# A minibinder against a staphylococcal methyltransferase

A site that mixes hydrophobic side chains, charged groups and exposed backbone poses a chemical problem: a binder must cover the greasy surface while compensating the polar groups it strips of water. Here that site lay on a class I SAM-dependent methyltransferase from Staphylococcus haemolyticus, and the binder had 68 residues.

Target sequence, possibly a single domain: MTKDIFSNQYWEKAWEADPNTQDKRMKRAGLGDTSAPGFEKWAENFNKNSFTEESQQRTKRIMNWIEQQTGRFSNLSVLDIGAASGVFSVPFAKEGAKVTALEPSPILHDMLKNNANHYGVALKTLNQSFEDARLEELGQHELVLRQCVQQ

Starting binder: MTIYTPKPFYDEDGDSEDEITAYLYRDENGIIVEISDSDEDTPYELSDPDHREYLEKARALLKSPDDE

Predicted starting complex, target first:
């Protein structure tokens, strides 16, 4: 069942909670992927584990949950924000989605391109952060997805 | 009419250390999904100004399947 109408009252209630501790955790999660020492080794391990059978099964469960709302993925326009190694971008493209993948890390962006080639899928990739990207470069999409991974 | 309701996801294979939390937001133009893979962190706080800015920019990128 579709959840309730999104109202101003809902947003006002949601915005009243503002713990500074949460802001610090959000900042650390975003910061921990490119500027920290050992990022390249972390990225290599992340990439190595991205397409194991276990990881693909987890990704499939999440995609099935999303599909309950989209109805299909074939020809669905998808923006994958923080695509990393392509853990979502590649499977979405395998299902026939039109994927634009945004990844600010040059290291992960290279891995993303290599994985797309390895799995024989076409992706539009952009080596930019979502904060800095211009709307006309990103285009419009039926599904916008963001995954936040912890280093 | 706009319907924008966060819909949670719980991974059925979940050990608490491997738990994935995700939220789905929907309106007449499309769908936004956010995924967190930390069981010690809440997903993005809906009240966080940076999260609201993200959602507003992401919503501007949505399109209806039949939109011209």

All structures and binding effects described here were computed, not measured. Each step placed two mutations in the running best, initially the starting binder. Mutated residues always belong to the binder, and their contact partners to the target.

## The rim and the pairing strand

The first step combined p.Gly30His and p.Arg52Trp. Gly30, in a loop, grazed target Glu142, while helical Arg52 had no steady partner. The predicted result was much poorer binding, and the pair was dropped. His30 only brushed His141 and Glu142, as Trp52 did Trp11, while contacts with target Tyr10 and Glu142 vanished elsewhere. These small changes did not readily explain the loss.

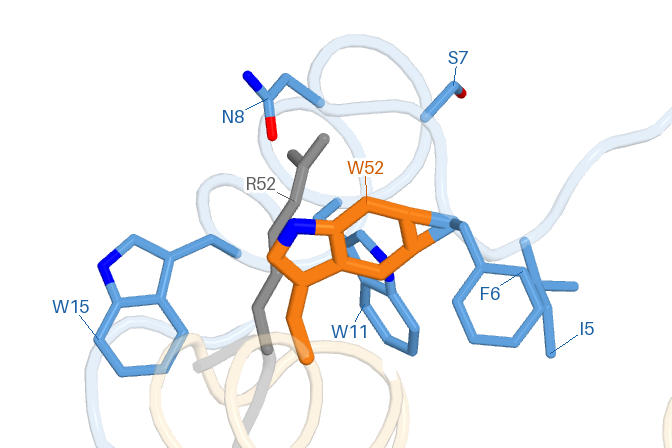
The p.Arg52Trp site near target Trp11 and Trp15, with the old side chain gray, the new one orange and target residues blue. The close-ups each come from a single predicted structure, whose polar contacts are dashed; the text counts only contacts that most of the models share.

Next came p.Val33Gln and p.Asp48Gln. Val33, in the third strand, paired its backbone with target Val144 and Arg146 and lay against Trp65, Ile66, Leu143 and Leu145; Asp48 skimmed Trp15. This binder was a far weaker predicted hit than the running best and was discarded. It could not be placed reliably on the target, plausibly because glutamine's amide suited that hydrophobic patch poorly.

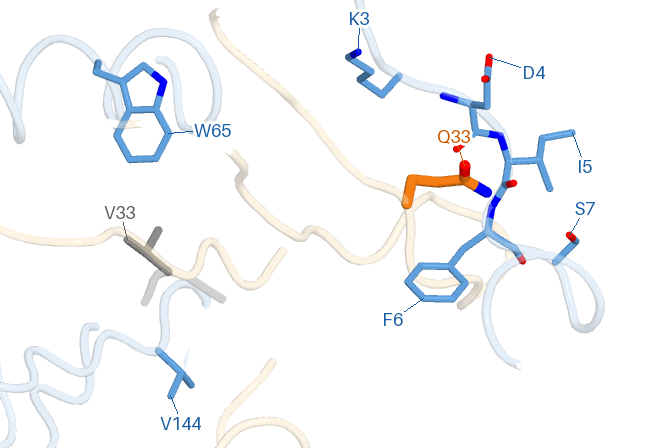
The p.Val33Gln variant laid onto the earlier pose, near target Trp65 and Val144.

## The helix face and the strand's end

The third step introduced p.Tyr54Phe and p.Glu68Gln. Helical Tyr54 rested on target Ile81, Phe130 and Arg146, whereas terminal Glu68 made no lasting contact. The variant was predicted to be a stronger binder and became the running best. Phe54 kept the same partners and Gln68 remained free. Shedding a hydroxyl may have made the ring cheaper to bury, although neither mutation was tested alone.

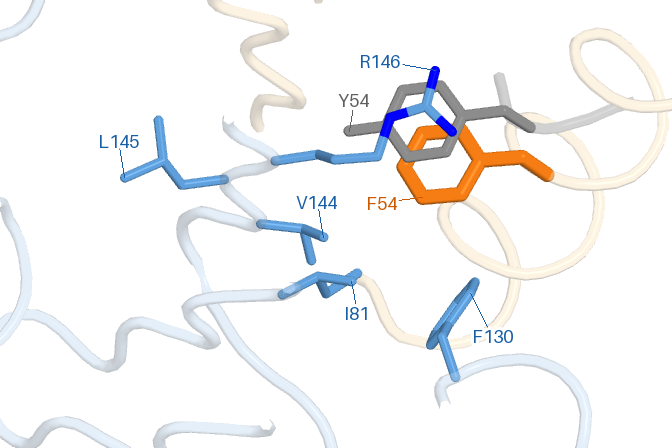
The p.Tyr54Phe site with target Ile81, Phe130 and Arg146.

At the third strand's end, p.Asp37Ile and p.Ser38Asp replaced an aspartate lying against target Val149 and a serine grazing Gln150. The modelled grip was tighter than before, and both mutations were carried forward. Ile37 met Phe88 and formed backbone hydrogen bonds with Arg146 and Cys148, while Asp38 made a salt bridge to Arg58. The strand had slipped by two residues, so that binder Ile35 took over the backbone bonds of binder Val33. The new register probably benefited from matching a branched hydrophobe to an aromatic ring and an acid to a base.

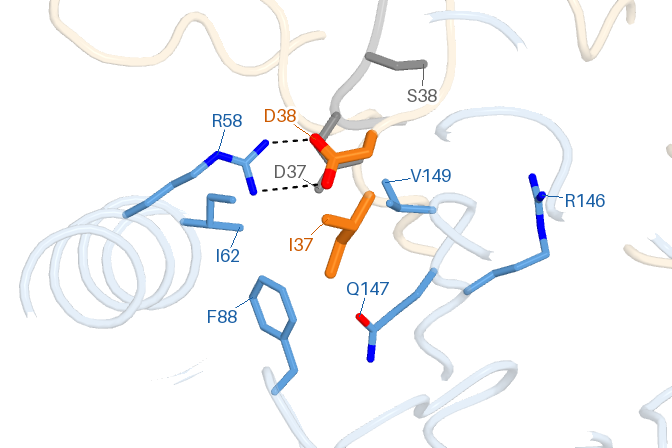
The p.Asp37Ile and p.Ser38Asp sites near target Arg58 and Phe88, with the old binder laid onto the new pose.

## The sheet face and the helix's end

The fifth step paired p.Leu24Val with p.Lys63Arg. Leu24, in the second strand, touched target Trp65 and Gln69; Lys63 leaned on Glu142 and bonded to His141 through its backbone. Bearing these substitutions, the binder was predicted to bind far less strongly, and neither was kept. Arg63 preserved the backbone bond, but the shorter Val24 missed Gln69. The pose shifted and salt bridges to target Arg58 and Arg146 broke, which likely contributed.

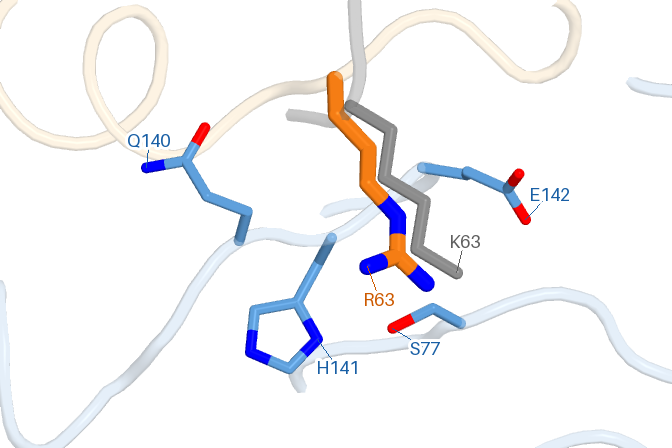
The p.Lys63Arg site with target Gln140, His141 and Glu142.

The mutations p.Ala22Ile and p.Asp38Ile altered a second-strand contact with target Trp65 and the salt bridge to Arg58. Placed in the running best, they shifted computed binding very unfavorably and were rejected. Ile22 still met Trp65, but Ile38 merely brushed Cys148. Lost charge pairing was a likely cause, perhaps with crowding at binder position 22.

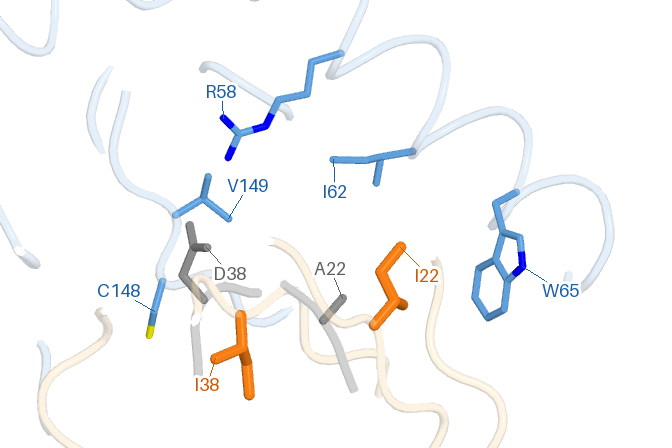
The p.Ala22Ile and p.Asp38Ile sites with target Arg58, Trp65 and Cys148.

The seventh step joined p.Ala22Leu, again beside target Trp65, to p.Leu61Ser. Helical Leu61 nestled among target Phe130, Leu135 and Leu138. The prediction was much poorer binding, so the running best stood. Leu22 additionally reached Ile62, while Ser61 retained only a backbone bond to His141. Serine was presumably too small and polar to cover the hydrophobic cluster.

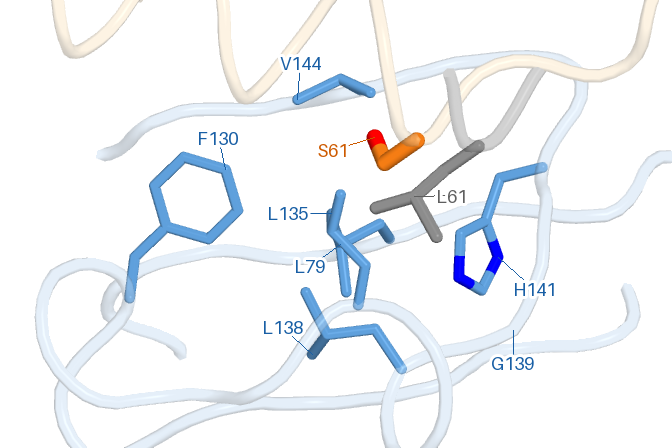
The p.Leu61Ser site with target Phe130, Leu135 and Leu138.

Both p.His51Trp and p.Lys57Ser lay in the helix. His51 grazed target Arg146; Lys57 rested on Phe130 and Leu135 and hydrogen-bonded to the backbone of Phe130, Glu131 and Ala133. This binder was a weaker predicted hit and was set aside. Trp51 found Trp11, but Ser57 kept only its packing against Phe130, apparently lacking the reach to replace lysine's hydrogen bonds.

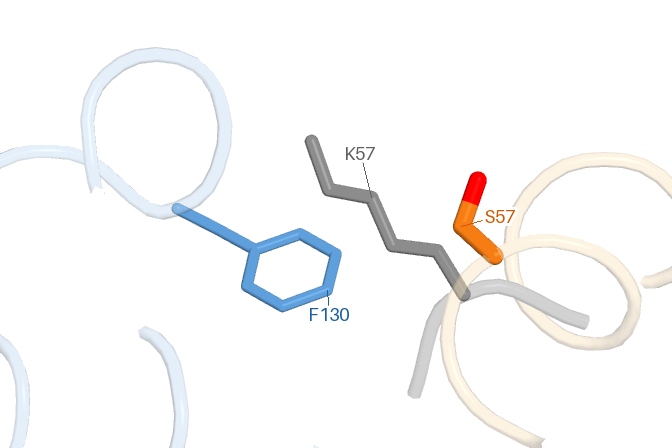
The p.Lys57Ser site near target Phe130, with the old binder laid onto the new pose.

The ninth step changed that lysine through p.Lys57Pro and added p.Leu62Ala, at a loop residue touching target Glu142, Leu143 and Val144. The variant was modelled as a far weaker binder and was dropped. Pro57 touched Trp11 and Phe130 without the hydrogen bonds, and Ala62 traded its packing for a backbone bond to Gln140. Proline has no donor to offer and may also have distorted the helix.

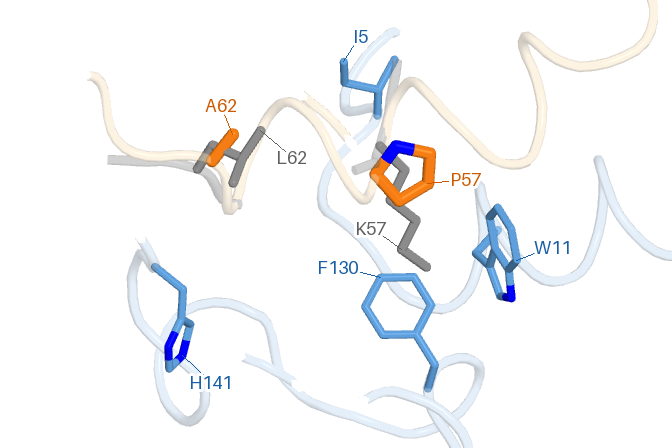
The p.Lys57Pro and p.Leu62Ala sites near target Trp11, Phe130 and His141, with the old binder laid onto the new pose.

## Aromatic contacts and the strand's middle

The mutations p.Phe9Met and p.Asp11Asn followed. Phe9, in the first strand, lay against target Arg61, Ile62 and Trp65, and Asp11 formed a salt bridge with Arg61. The predicted grip was looser than before, and the pair was not retained. Met9 scarcely reached Trp65, and Asn11 had no stable partner. Binder Tyr10 moved onto Ile62 and Trp65 but seemingly could not make up for the missing ring and charge.

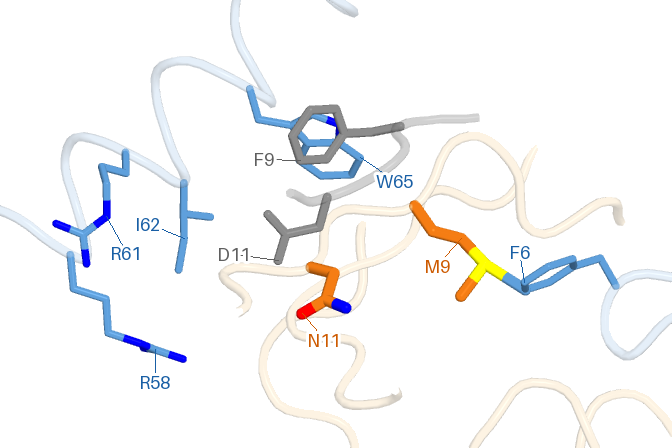
The p.Phe9Met and p.Asp11Asn sites with target Arg61, Ile62 and Trp65.

The eleventh step brought p.Ile35Tyr and p.Tyr44Gln. Ile35 sat against target Ile66, Leu143 and Leu145, while loop residue Tyr44 had no steady contact. So substituted, the binder was expected to bind far less strongly and was discarded. Gln44 stayed unengaged. Tyr35 paired with Arg146 and Cys148, as in the starting register, and took over target Phe88 from binder Ile37. The ring was probably too bulky for isoleucine's place.

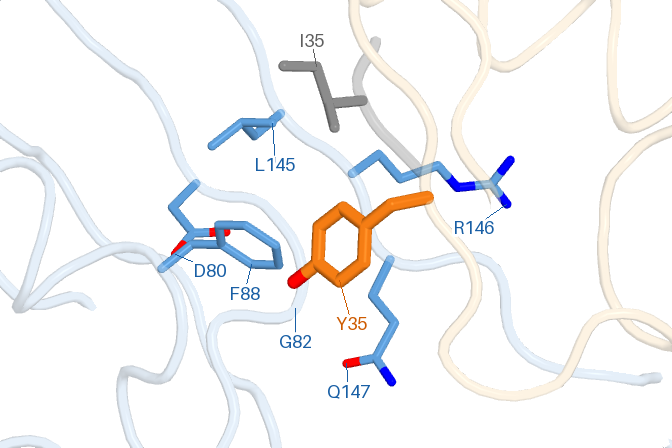
The p.Ile35Tyr site near target Phe88, Leu145 and Arg146, with the old binder laid onto the new pose.

Next, p.Pro8Val and p.Phe54Asn replaced a proline skimming target Trp65 and the ring covering Ile81, Phe130 and Arg146. Together they shifted predicted binding unfavorably and were left out. Val8 made no lasting contact; Asn54 kept Phe130 and hydrogen-bonded to Glu131. That bond apparently did not repay the lost packing and the broken salt bridges to target Arg58 and Arg61.

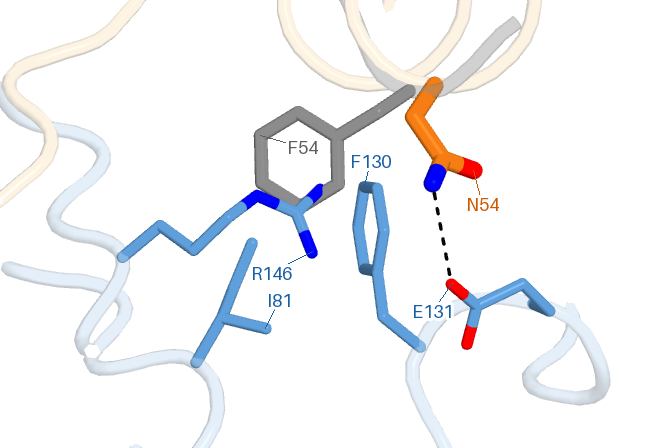
The p.Phe54Asn site with target Ile81, Phe130, Glu131 and Arg146.

The thirteenth step combined p.Ile35Gln, at the hydrophobic patch around target Leu143, with p.Lys63Ala, beside His141 and Glu142. The computed outcome was much poorer binding, and neither was adopted. In a different pose, Ala63 still bonded to His141, but Gln35 lost all steady contact. As with p.Val33Gln, a polar amide at this patch may have undone the strand pairing.

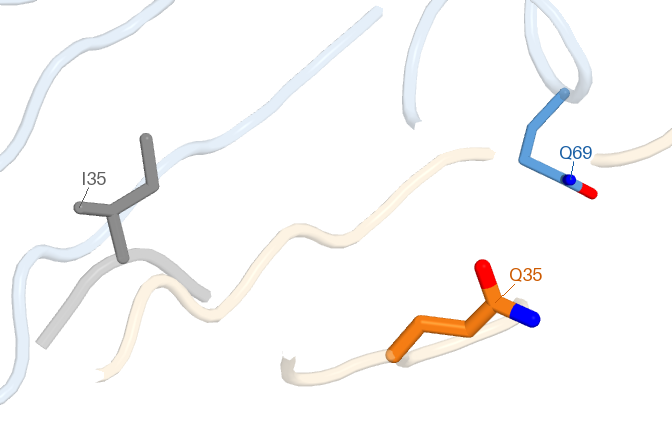
The p.Ile35Gln site near target Gln69, with the old binder laid onto the new pose.

## The surfaces around target Trp65 and Phe130

The mutations p.Ala22Leu and p.Leu24His changed two residues resting on target Trp65, the latter also on Gln69. This binder was a weaker predicted hit than the running best and was dropped. Both new residues touched Trp65, but His24, like Val24 earlier, missed Gln69, and binder Ile35 left target Ile66. The reshaped sheet face perhaps fitted the target helix less closely.

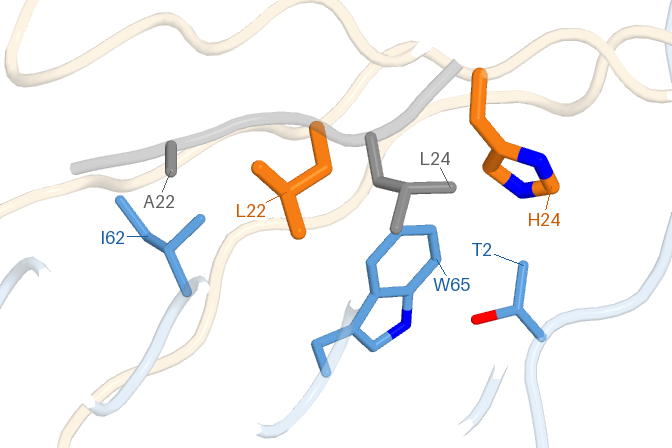
The p.Leu24His and p.Ala22Leu sites near target Ile62 and Trp65, with the old binder laid onto the new pose.

The fifteenth step made p.Phe9Tyr, at the ring against target Arg61, Ile62 and Trp65, and p.Lys57Val, at the lysine bonded to the backbone around Phe130. The variant was predicted to be a far weaker binder and was rejected. It adopted another pose, with Tyr9 grazing Arg61 and Val57 against Ile5 and Phe6. Loss of the lysine's amine probably mattered again, although the added hydroxyl may also have contributed.

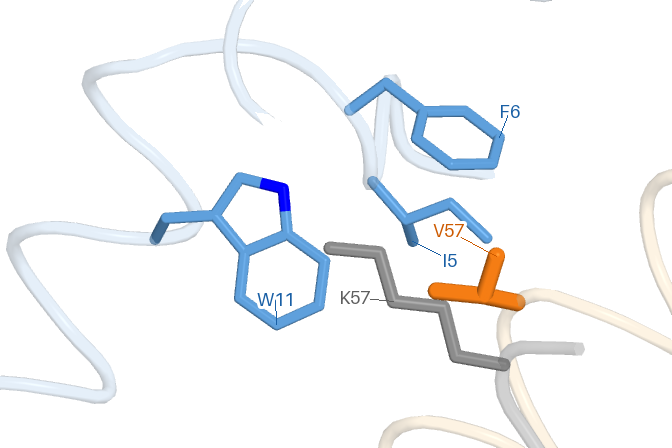
The p.Lys57Val site near target Ile5, Phe6 and Trp11, with the old binder laid onto the new pose.

The mutations p.Glu34Leu and p.Phe54Thr replaced a third-strand acid bridged to target Arg146 and the ring on Ile81, Phe130 and Arg146. The modelled grip was far looser than before, and the pair was discarded. Leu34 hardly touched Arg146; Thr54 hydrogen-bonded to it but left Ile81 and Phe130. One hydrogen bond was presumably a poor exchange for a salt bridge and aromatic packing.

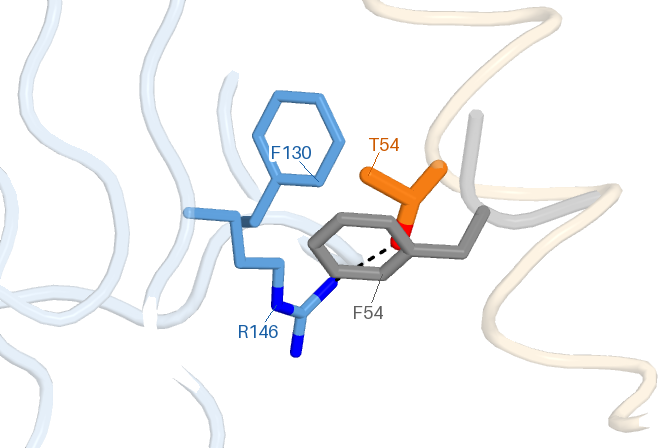
The p.Phe54Thr site near target Phe130 and Arg146, with the old binder laid onto the new pose.

## The whole interface

The best design arose in the fourth step and carried p.Asp37Ile, p.Ser38Asp, p.Tyr54Phe and p.Glu68Gln. Its interface was modelled with confidence, and its predicted binding was far better than that of the starting binder.

Final binder: MTIYTPKPFYDEDGDSEDEITAYLYRDENGIIVEISIDDEDTPYELSDPDHREFLEKARALLKSPDDQ

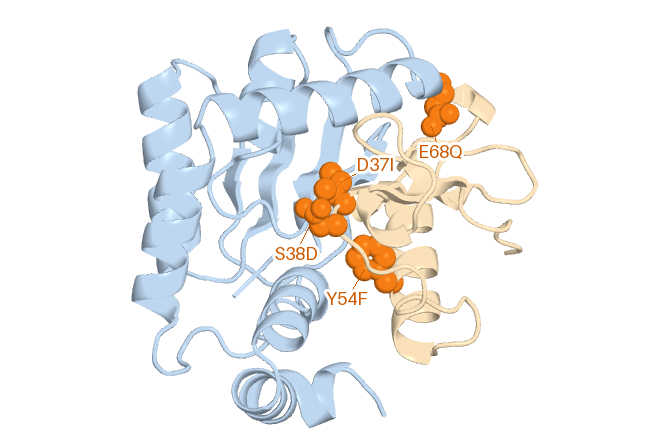
The final complex, with the target pale blue, the binder pale orange and side chains that differ from the start as orange spheres.

Because mutations came in pairs, preferences at single positions remained inferences. The predictions favored a strand paired with target Val144, Arg146 and Cys148, bearing branched hydrophobes at binder positions 35 and 37. Acids at binder positions 11 and 38 met target Arg61 and Arg58, respectively, and those at 34 and 39 met Arg146. Against target Trp65, the favored binder surface comprised Phe9, a small Ala22 and Leu24. Around target Phe130, it comprised a phenyl ring at 54, a long hydrogen-bond donor at 57 and leucine at 61, with binder Leu62 covering the neighboring target strand.

The predictions disfavored polar replacements at the hydrophobic contacts, extra bulk at binder positions 22 and 35, removal of the final design's paired acids and shorter substitutes for binder Lys57, even when the variant gained contacts elsewhere.